# Reading a nanobody interface with a thioredoxin family protein

The starting design is a 123-residue nanobody modelled against a thioredoxin family protein from Bacillaceae. Residues are numbered sequentially along each chain, not by an antibody scheme.

Target: MEPLLVHSLDELETFLASHETKAIYISQENCSVCHALWPQVHPLFEQASIPLAKVDATQVKEIAGKFLVFTVPTIIVLKGDREEIRESRFIQVAKLAEDLRRLSK

Starting nanobody: QVQLQESGGGLVQAGGSLRLTCALSERTFSNYVMGWFRQPPGKEREFVASLDLRYDIPHYTDSVKGRFTISRDNAENTLYLQMNSLKTEDTAVYYCAALRVIGDRYRATKGYWGQGTQVTVSS

Backbone model:
Amino acid sequence: MEPLLVHSLDELETFLASHETKAIYISQENCSVCHALWPQVHPLFEQASIPLAKVDATQVKEIAGKFLVFTVPTIIVLKGDREEIRESRFIQVAKLAEDLRRLSK
Amino acid sequence: QVQLQESGGGLVQAGGSLRLTCALSERTFSNYVMGWFRQPPGKEREFVASLDLRYDIPHYTDSVKGRFTISRDNAENTLYLQMNSLKTEDTAVYYCAALRVIGDRYRATKGYWGQGTQVTVSS
Repeated sequence: MEPLLVHSLDELETFLASHETKAIYISQENCSVCHALWPQVHPLFEQASIPLAKVDATQVKEIAGKFLVFTVPTIIVLKGDREEIRESRFIQVAKLAEDLRRLSK
Repeated sequence: QVQLQESGGGLVQAGGSLRLTCALSERTFSNYVMGWFRQPPGKEREFVASLDLRYDIPHYTDSVKGRFTISRDNAENTLYLQMNSLKTEDTAVYYCAALRVIGDRYRATKGYWGQGTQVTVSS
């Protein structure tokens, strides 16, 4: 399943309501680490069959207050309204992959 | 139960300075990422600055870099936001926020918000 690119709060809320288990990747326009990390991260969610939305905090300014986001990149995996995984800043891709496998079991 | 108490807001002329203070009620101060958000009139709450208390790593939104400094005092369990060269665009209700970090991953915790303190920058 290809990631959804989110450009507004309405798109984000629709995405969150459409899936029980889902993930958001929070980035911003001038974050080079976010852009470099993205191609390493999104395939993990495709492999796990977890819907993923990429959210640009510069465009969706409400995201920081909605999810208490202090820094980018931030990945949040939700089941319903409950956060199951939250990783920020120095995200270890291999460890994330392991965590997603545990969540899928 | 974690509580955040903000102080230091007020009215200041453009170009002036103000220091915001946020006291955290919990004794284990270093297990948090803490920071400041602001809500300008008629706008949504937006990120200002944060400090990862485990590593002393600050982060700032672009519009405040070079003017605002986030810092802490472990002995007093207090977070500070020093705001210099204030502009009328900095007028907002400023909120302290904290996210407890447990270990290095996985544990989602509920965040904590202060009640807000008004900062008004007059021309």

The nanobody gathers Val33, Phe37, Phe47, Ser50, Ala97 and Leu99 around Phe70, a loop residue of the target, and Ser50 also hydrogen-bonds to that residue's backbone. Nearby, target Leu68 meets binder Phe37, Leu99 and Trp113. CDR3 reaches the target's strand residues Glu83, Arg86 and Glu87, while Ile57 of CDR2 rests against target Arg89.

Every structure and every effect on binding here comes from computation, not experiment. Each variant is compared with the parent, the best design up to that point.

## 1. Leu99Phe

Q: What does Leu99Phe, in CDR3, do to the design?

A: It scores far below the parent. Leucine fits against target Leu68, Phe70 and Arg86, whereas the variant cannot be placed reliably. A rigid aromatic ring may be too bulky for this space.

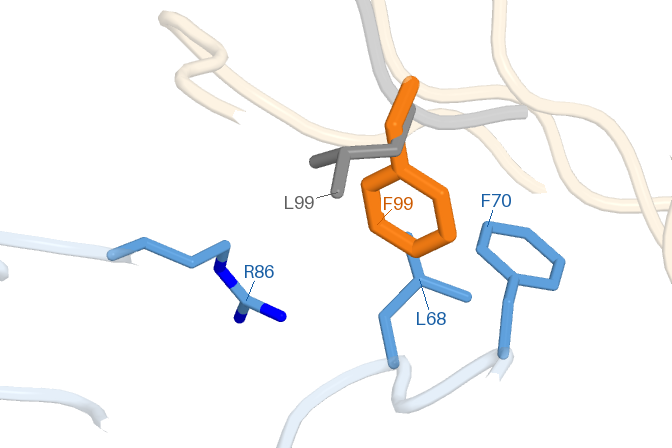
Leu99Phe laid onto the parent's pose near Leu68, Phe70 and Arg86, with the old side chain gray, the new one orange and target residues blue. Only one of the repeated predictions is pictured each time, with dashes for its possible hydrogen bonds; a bond that most other predictions lack is treated as absent in the text.

## 2. His59Phe

Q: How does His59Phe in CDR2 fare?

A: It scores about level with the parent, which is kept. Histidine only grazes target Phe70 and Thr71, while phenylalanine lies against Gln28, Thr71 and Val72. The added contact brings no clear predicted gain.

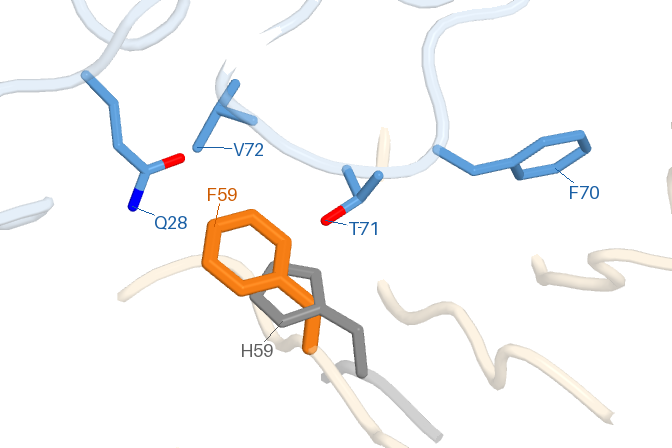
His59Phe with target Gln28, Phe70, Thr71 and Val72.

## 3. Asp52Tyr

Q: What follows from Asp52Tyr, also in CDR2?

A: The variant is predicted to bind worse. Asp52 has no lasting contact with the target, and with tyrosine the binding pose becomes uncertain. The contacts do not explain the loss.

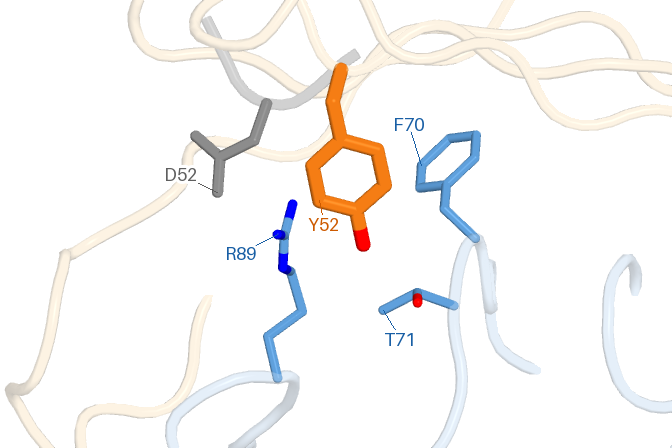
Asp52Tyr with target Phe70, Thr71 and Arg89.

## 4. Ser50Ile

Q: What is the effect of Ser50Ile in CDR2?

A: The change is expected to hurt. Serine sits against target Phe70 and hydrogen-bonds to its backbone. Isoleucine is larger and has no hydroxyl, which may be why no dependable pose emerges.

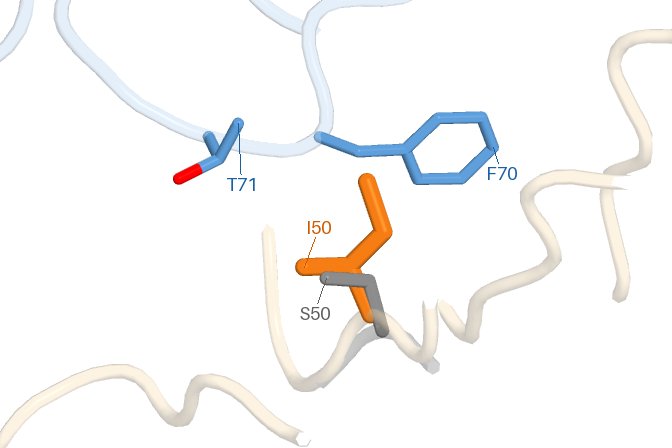
Ser50Ile laid onto the parent's pose, with target Phe70 and Thr71.

## 5. Arg105Ser and Tyr112Ile

Q: How do two CDR3 changes, Arg105Ser and Tyr112Ile, do together?

A: Predicted binding is essentially unchanged, and the parent stays. Arg105 lies against target Glu87 and the similarly charged Lys95, whereas serine just brushes Glu87. Lost packing and relieved repulsion may offset each other. Either residue at 112 makes only glancing contact with target Leu68.

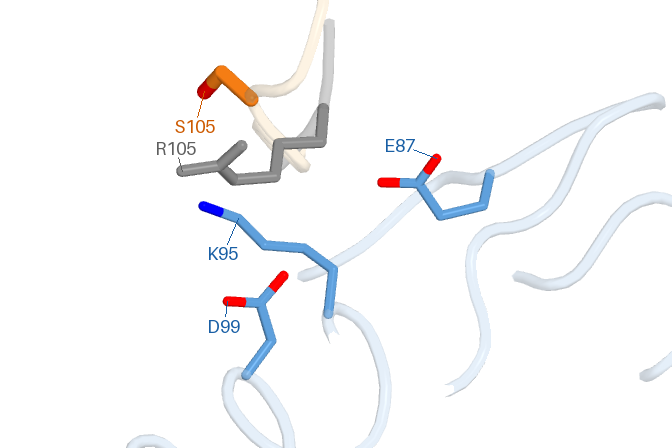
Arg105Ser with target Glu87, Lys95 and Asp99.

## 6. Val33Pro and Ser50Asp

Q: What happens with Val33Pro in CDR1 plus Ser50Asp in CDR2?

A: The pair scores below the parent. Both original residues contact target Phe70, and the variant has no trustworthy pose. Proline could distort the loop, or aspartate could bury a charge beside the ring, but the two effects cannot be separated.

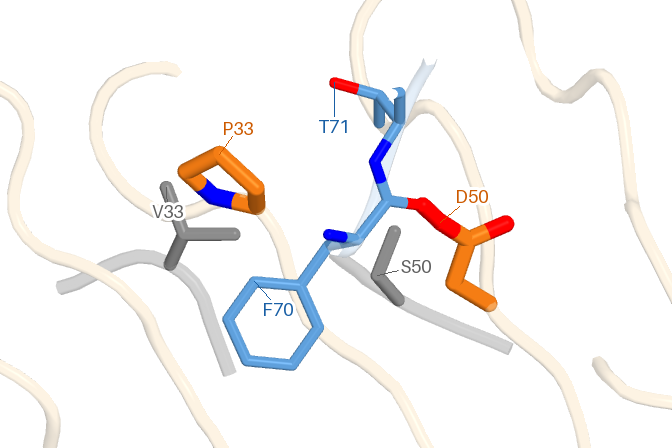
Val33Pro and Ser50Asp with target Phe70 and Thr71.

## 7. Ala98Tyr

Q: How does the design respond to Ala98Tyr in CDR3?

A: It is predicted to bind more weakly. Alanine only skims target Leu68 and Phe70, and tyrosine leaves the pose unresolved. The large ring may disturb its binder neighbours, Ala97 and Leu99, which both contact Phe70.

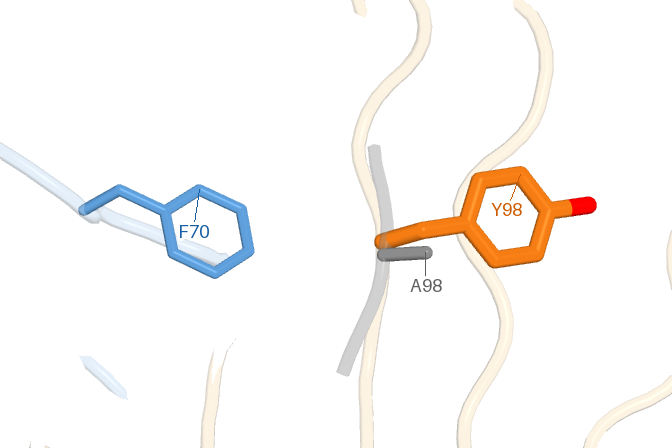
Ala98Tyr with target Phe70.

## 8. Met34Leu and Asp104Gly

Q: Where does Met34Leu in CDR1, combined with Asp104Gly in CDR3, leave the design?

A: It scores below the parent. Met34 is in marginal contact with target Phe70, as Asp104 is with Glu87, yet the variant cannot be positioned with confidence. Such light contacts offer little explanation, and either change could be responsible.

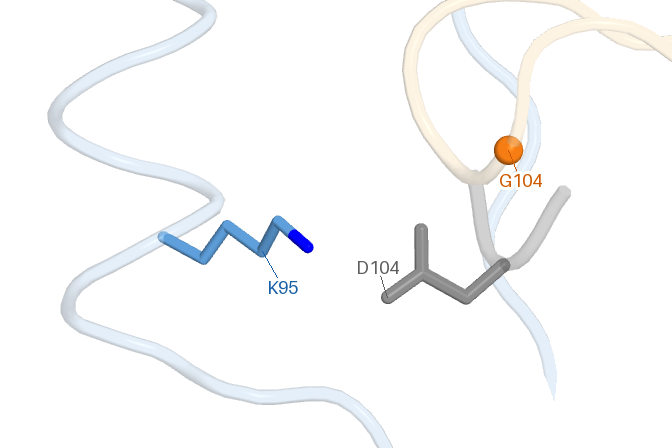
Asp104Gly laid onto the parent's pose, with target Lys95.

## 9. Leu99Ile and Arg105Glu

Q: What do Leu99Ile and Arg105Glu, both in CDR3, do?

A: Together they are expected to hurt. Leu99 contacts target Leu68, Phe70 and Arg86, and Arg105 contacts Glu87 and Lys95, but the variant's placement is unreliable. Isoleucine's branch near the backbone may fit poorly, or glutamate may repel Glu87.

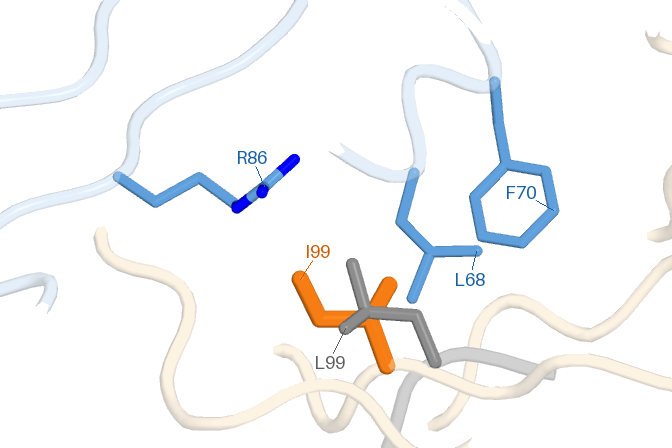
Leu99Ile with target Leu68, Phe70 and Arg86.

## 10. Tyr55Asp and His59Phe

Q: How does Tyr55Asp fare alongside His59Phe in CDR2?

A: The variant is predicted to bind better and becomes the parent, carrying both changes forward. Tyr55 has no stable target contact, but aspartate forms a salt bridge with target Arg89, although binder Arg54 also comes near that positive charge. Phe59 only brushes target Gln28 and Phe70. Since His59Phe alone makes little difference, the salt bridge is the likelier source of the gain.

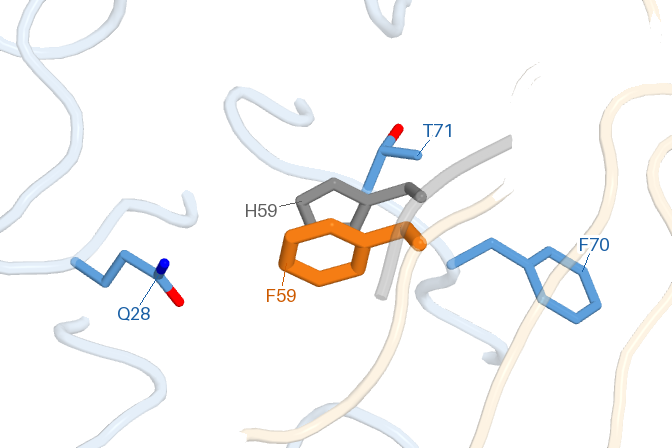
His59Phe with target Gln28, Phe70 and Thr71.

## 11. Leu99Met

Q: What comes of Leu99Met in CDR3?

A: It scores above the parent, and Met99 is kept. Methionine touches the same target residues as leucine: Leu68, Phe70 and Arg86. Its flexible, unbranched chain may settle among them more comfortably than branched leucine or rigid phenylalanine.

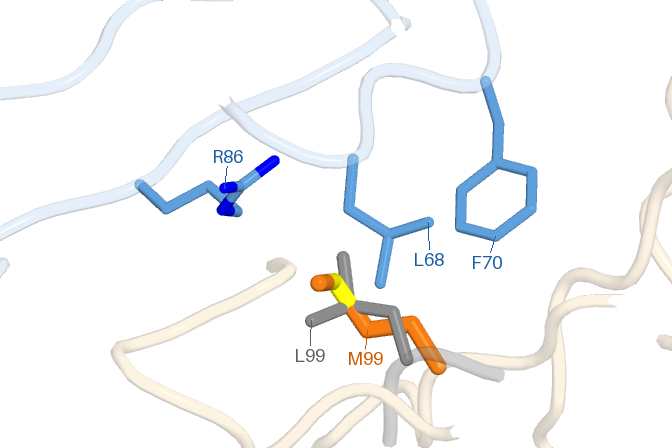
Leu99Met with target Leu68, Phe70 and Arg86.

## 12. Tyr106Leu

Q: What is the effect of Tyr106Leu in CDR3?

A: It neither helps nor hurts appreciably in the prediction, so tyrosine stays. Both side chains rest against target Ser88, suggesting that this contact needs neither a ring nor a hydroxyl.

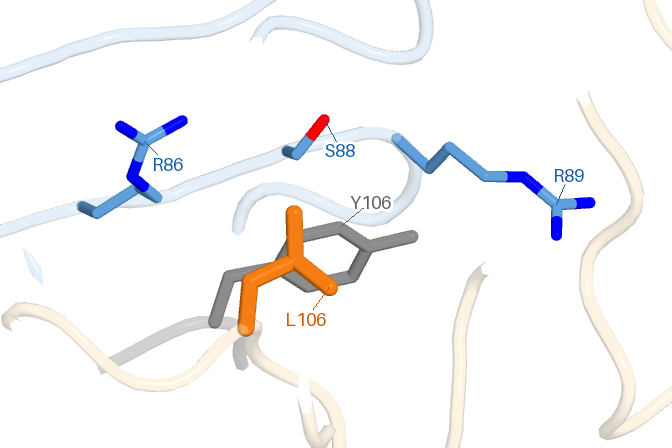
Tyr106Leu with target Arg86, Ser88 and Arg89.

## 13. Val33Glu

Q: How does Val33Glu in CDR1 compare with the parent?

A: It is predicted to bind more weakly. Glutamate still reaches target Phe70, as valine does, but binder Tyr106 loses its contact with target Ser88. A charged group is probably a poorer neighbour for the ring than a compact hydrophobic one.

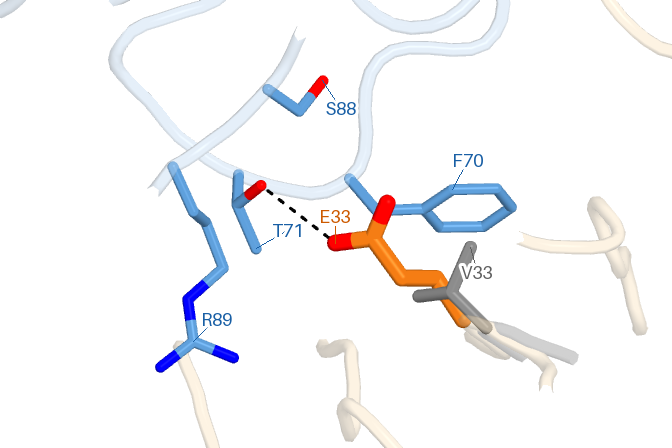
Val33Glu with target Phe70, Thr71, Ser88 and Arg89.

## 14. Asp52Tyr

Q: What does Asp52Tyr do in the current parent?

A: Here it is predicted to bind more tightly, and Tyr52 is carried forward. In this parent, Asp52 forms a salt bridge with target Arg89. Tyrosine gives that up but lies against both Thr71 and Arg89, and binder Arg54 no longer sits close to Arg89's like charge. The same change scores below the starting design in variant 3, so context matters. Perhaps Asp55, by pairing with Arg89, now frees position 52 for packing.

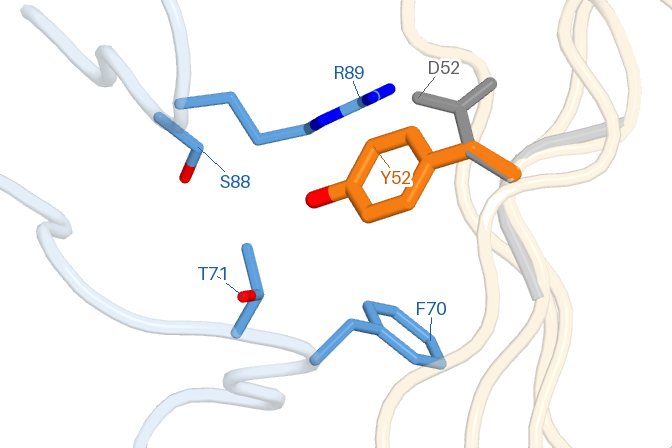
Asp52Tyr with target Phe70, Thr71, Ser88 and Arg89.

## 15. Asp55Asn and Arg105Glu

Q: What results from Asp55Asn in CDR2 with Arg105Glu in CDR3?

A: The pair scores far below the parent. Neutral asparagine loses the salt bridge to target Arg89. Arg105, which in this parent forms a salt bridge with target Glu87, gives way to a negative charge beside that glutamate. Binder Phe59 gains contact with Arg89, evidently too little to compensate. Both changes plausibly contribute, but their shares are unknown.

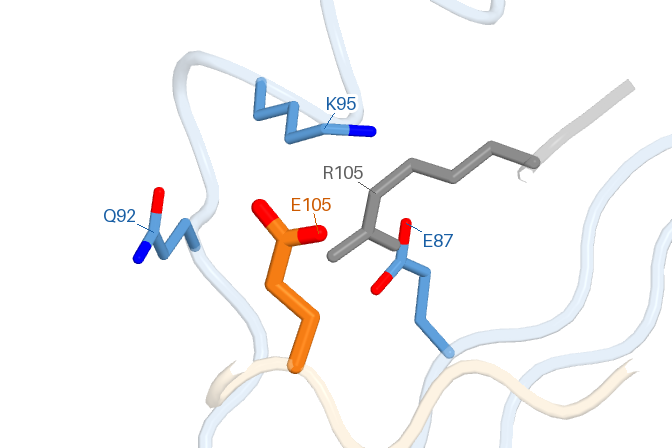
Arg105Glu, with the parent laid onto the variant's pose, near target Glu87, Gln92 and Lys95.

## 16. Gly35Asn

Q: How does Gly35Asn in CDR1 fare?

A: It is predicted to bind far worse. Glycine makes only faint contact with target Phe70, and asparagine yields no reliable pose. The absence of a side chain here probably leaves room that the ring needs.

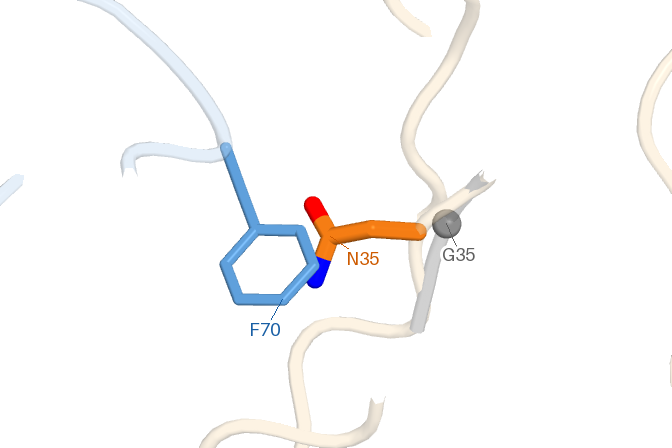
Gly35Asn laid onto the parent's pose, with target Phe70.

## 17. Ser50Thr

Q: What does Ser50Thr in CDR2 do?

A: It is expected to hurt greatly. Threonine still touches target Phe70, but the hydrogen bond to its backbone disappears. Binder Phe47 also loses contact with Phe70, and Phe59 with target Thr71. Since threonine retains a hydroxyl, its extra methyl group probably upsets a tight fit, in keeping with the loss seen for isoleucine.

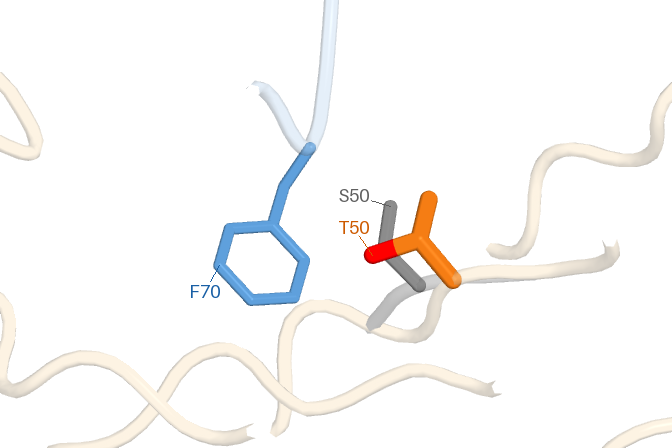
Ser50Thr with target Phe70.

## 18. Ser30Asn

Q: What is the outcome of Ser30Asn in CDR1?

A: The variant scores about the same as the parent, which is retained. Neither serine nor asparagine makes sustained contact with the target, so this position appears to lie outside the interface.

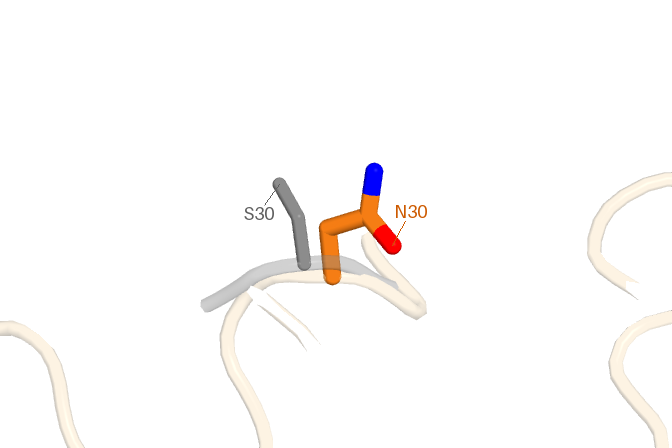
Ser30Asn, with no target residue close enough to be drawn.

## The final design and what the target favors

The best design comes from variant 14 and carries Asp52Tyr, Tyr55Asp, His59Phe and Leu99Met. It is predicted to bind far better than the starting nanobody, and its interface is modelled with confidence.

Final nanobody: QVQLQESGGGLVQAGGSLRLTCALSERTFSNYVMGWFRQPPGKEREFVASLYLRDDIPFYTDSVKGRFTISRDNAENTLYLQMNSLKTEDTAVYYCAAMRVIGDRYRATKGYWGQGTQVTVSS

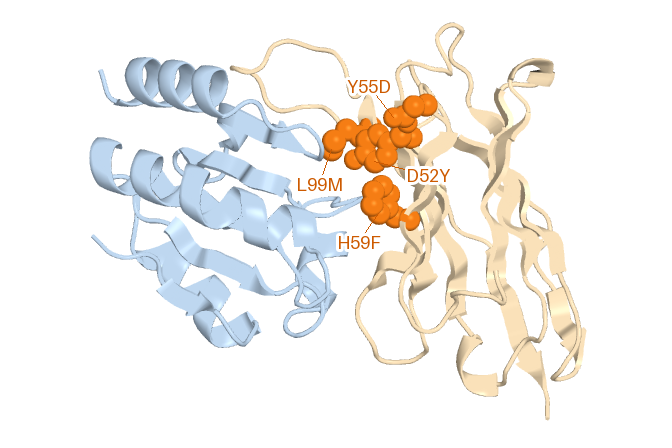
The final complex, with the target pale blue, the binder pale orange and the side chains that differ from the start as orange spheres.

The predictions favor a close-fitting, largely hydrophobic pocket for target Phe70, built from binder Val33, Phe37, Phe47, Ala97 and Met99, with Phe37, Met99 and Trp113 also covering target Leu68. Small residues appear essential around it: serine at 50 for the backbone hydrogen bond, glycine at 35 and alanine at 98. At 99, flexible methionine does best among the residues tried.

Beside the pocket, the predictions favor an acidic residue at binder position 55 to pair with target Arg89. In that improved background, tyrosine at 52 adds packing against Thr71 and Arg89. Binder Arg105 pairs with target Glu87, although serine is tolerated there in an earlier double change, and positions 30, 59 and 106 accept the alternatives tried.

The predictions argue against added bulk or charge around Phe70. They also caution against glutamate facing Glu87 and against removing the charge at 55, though those changes are seen only in combination with another.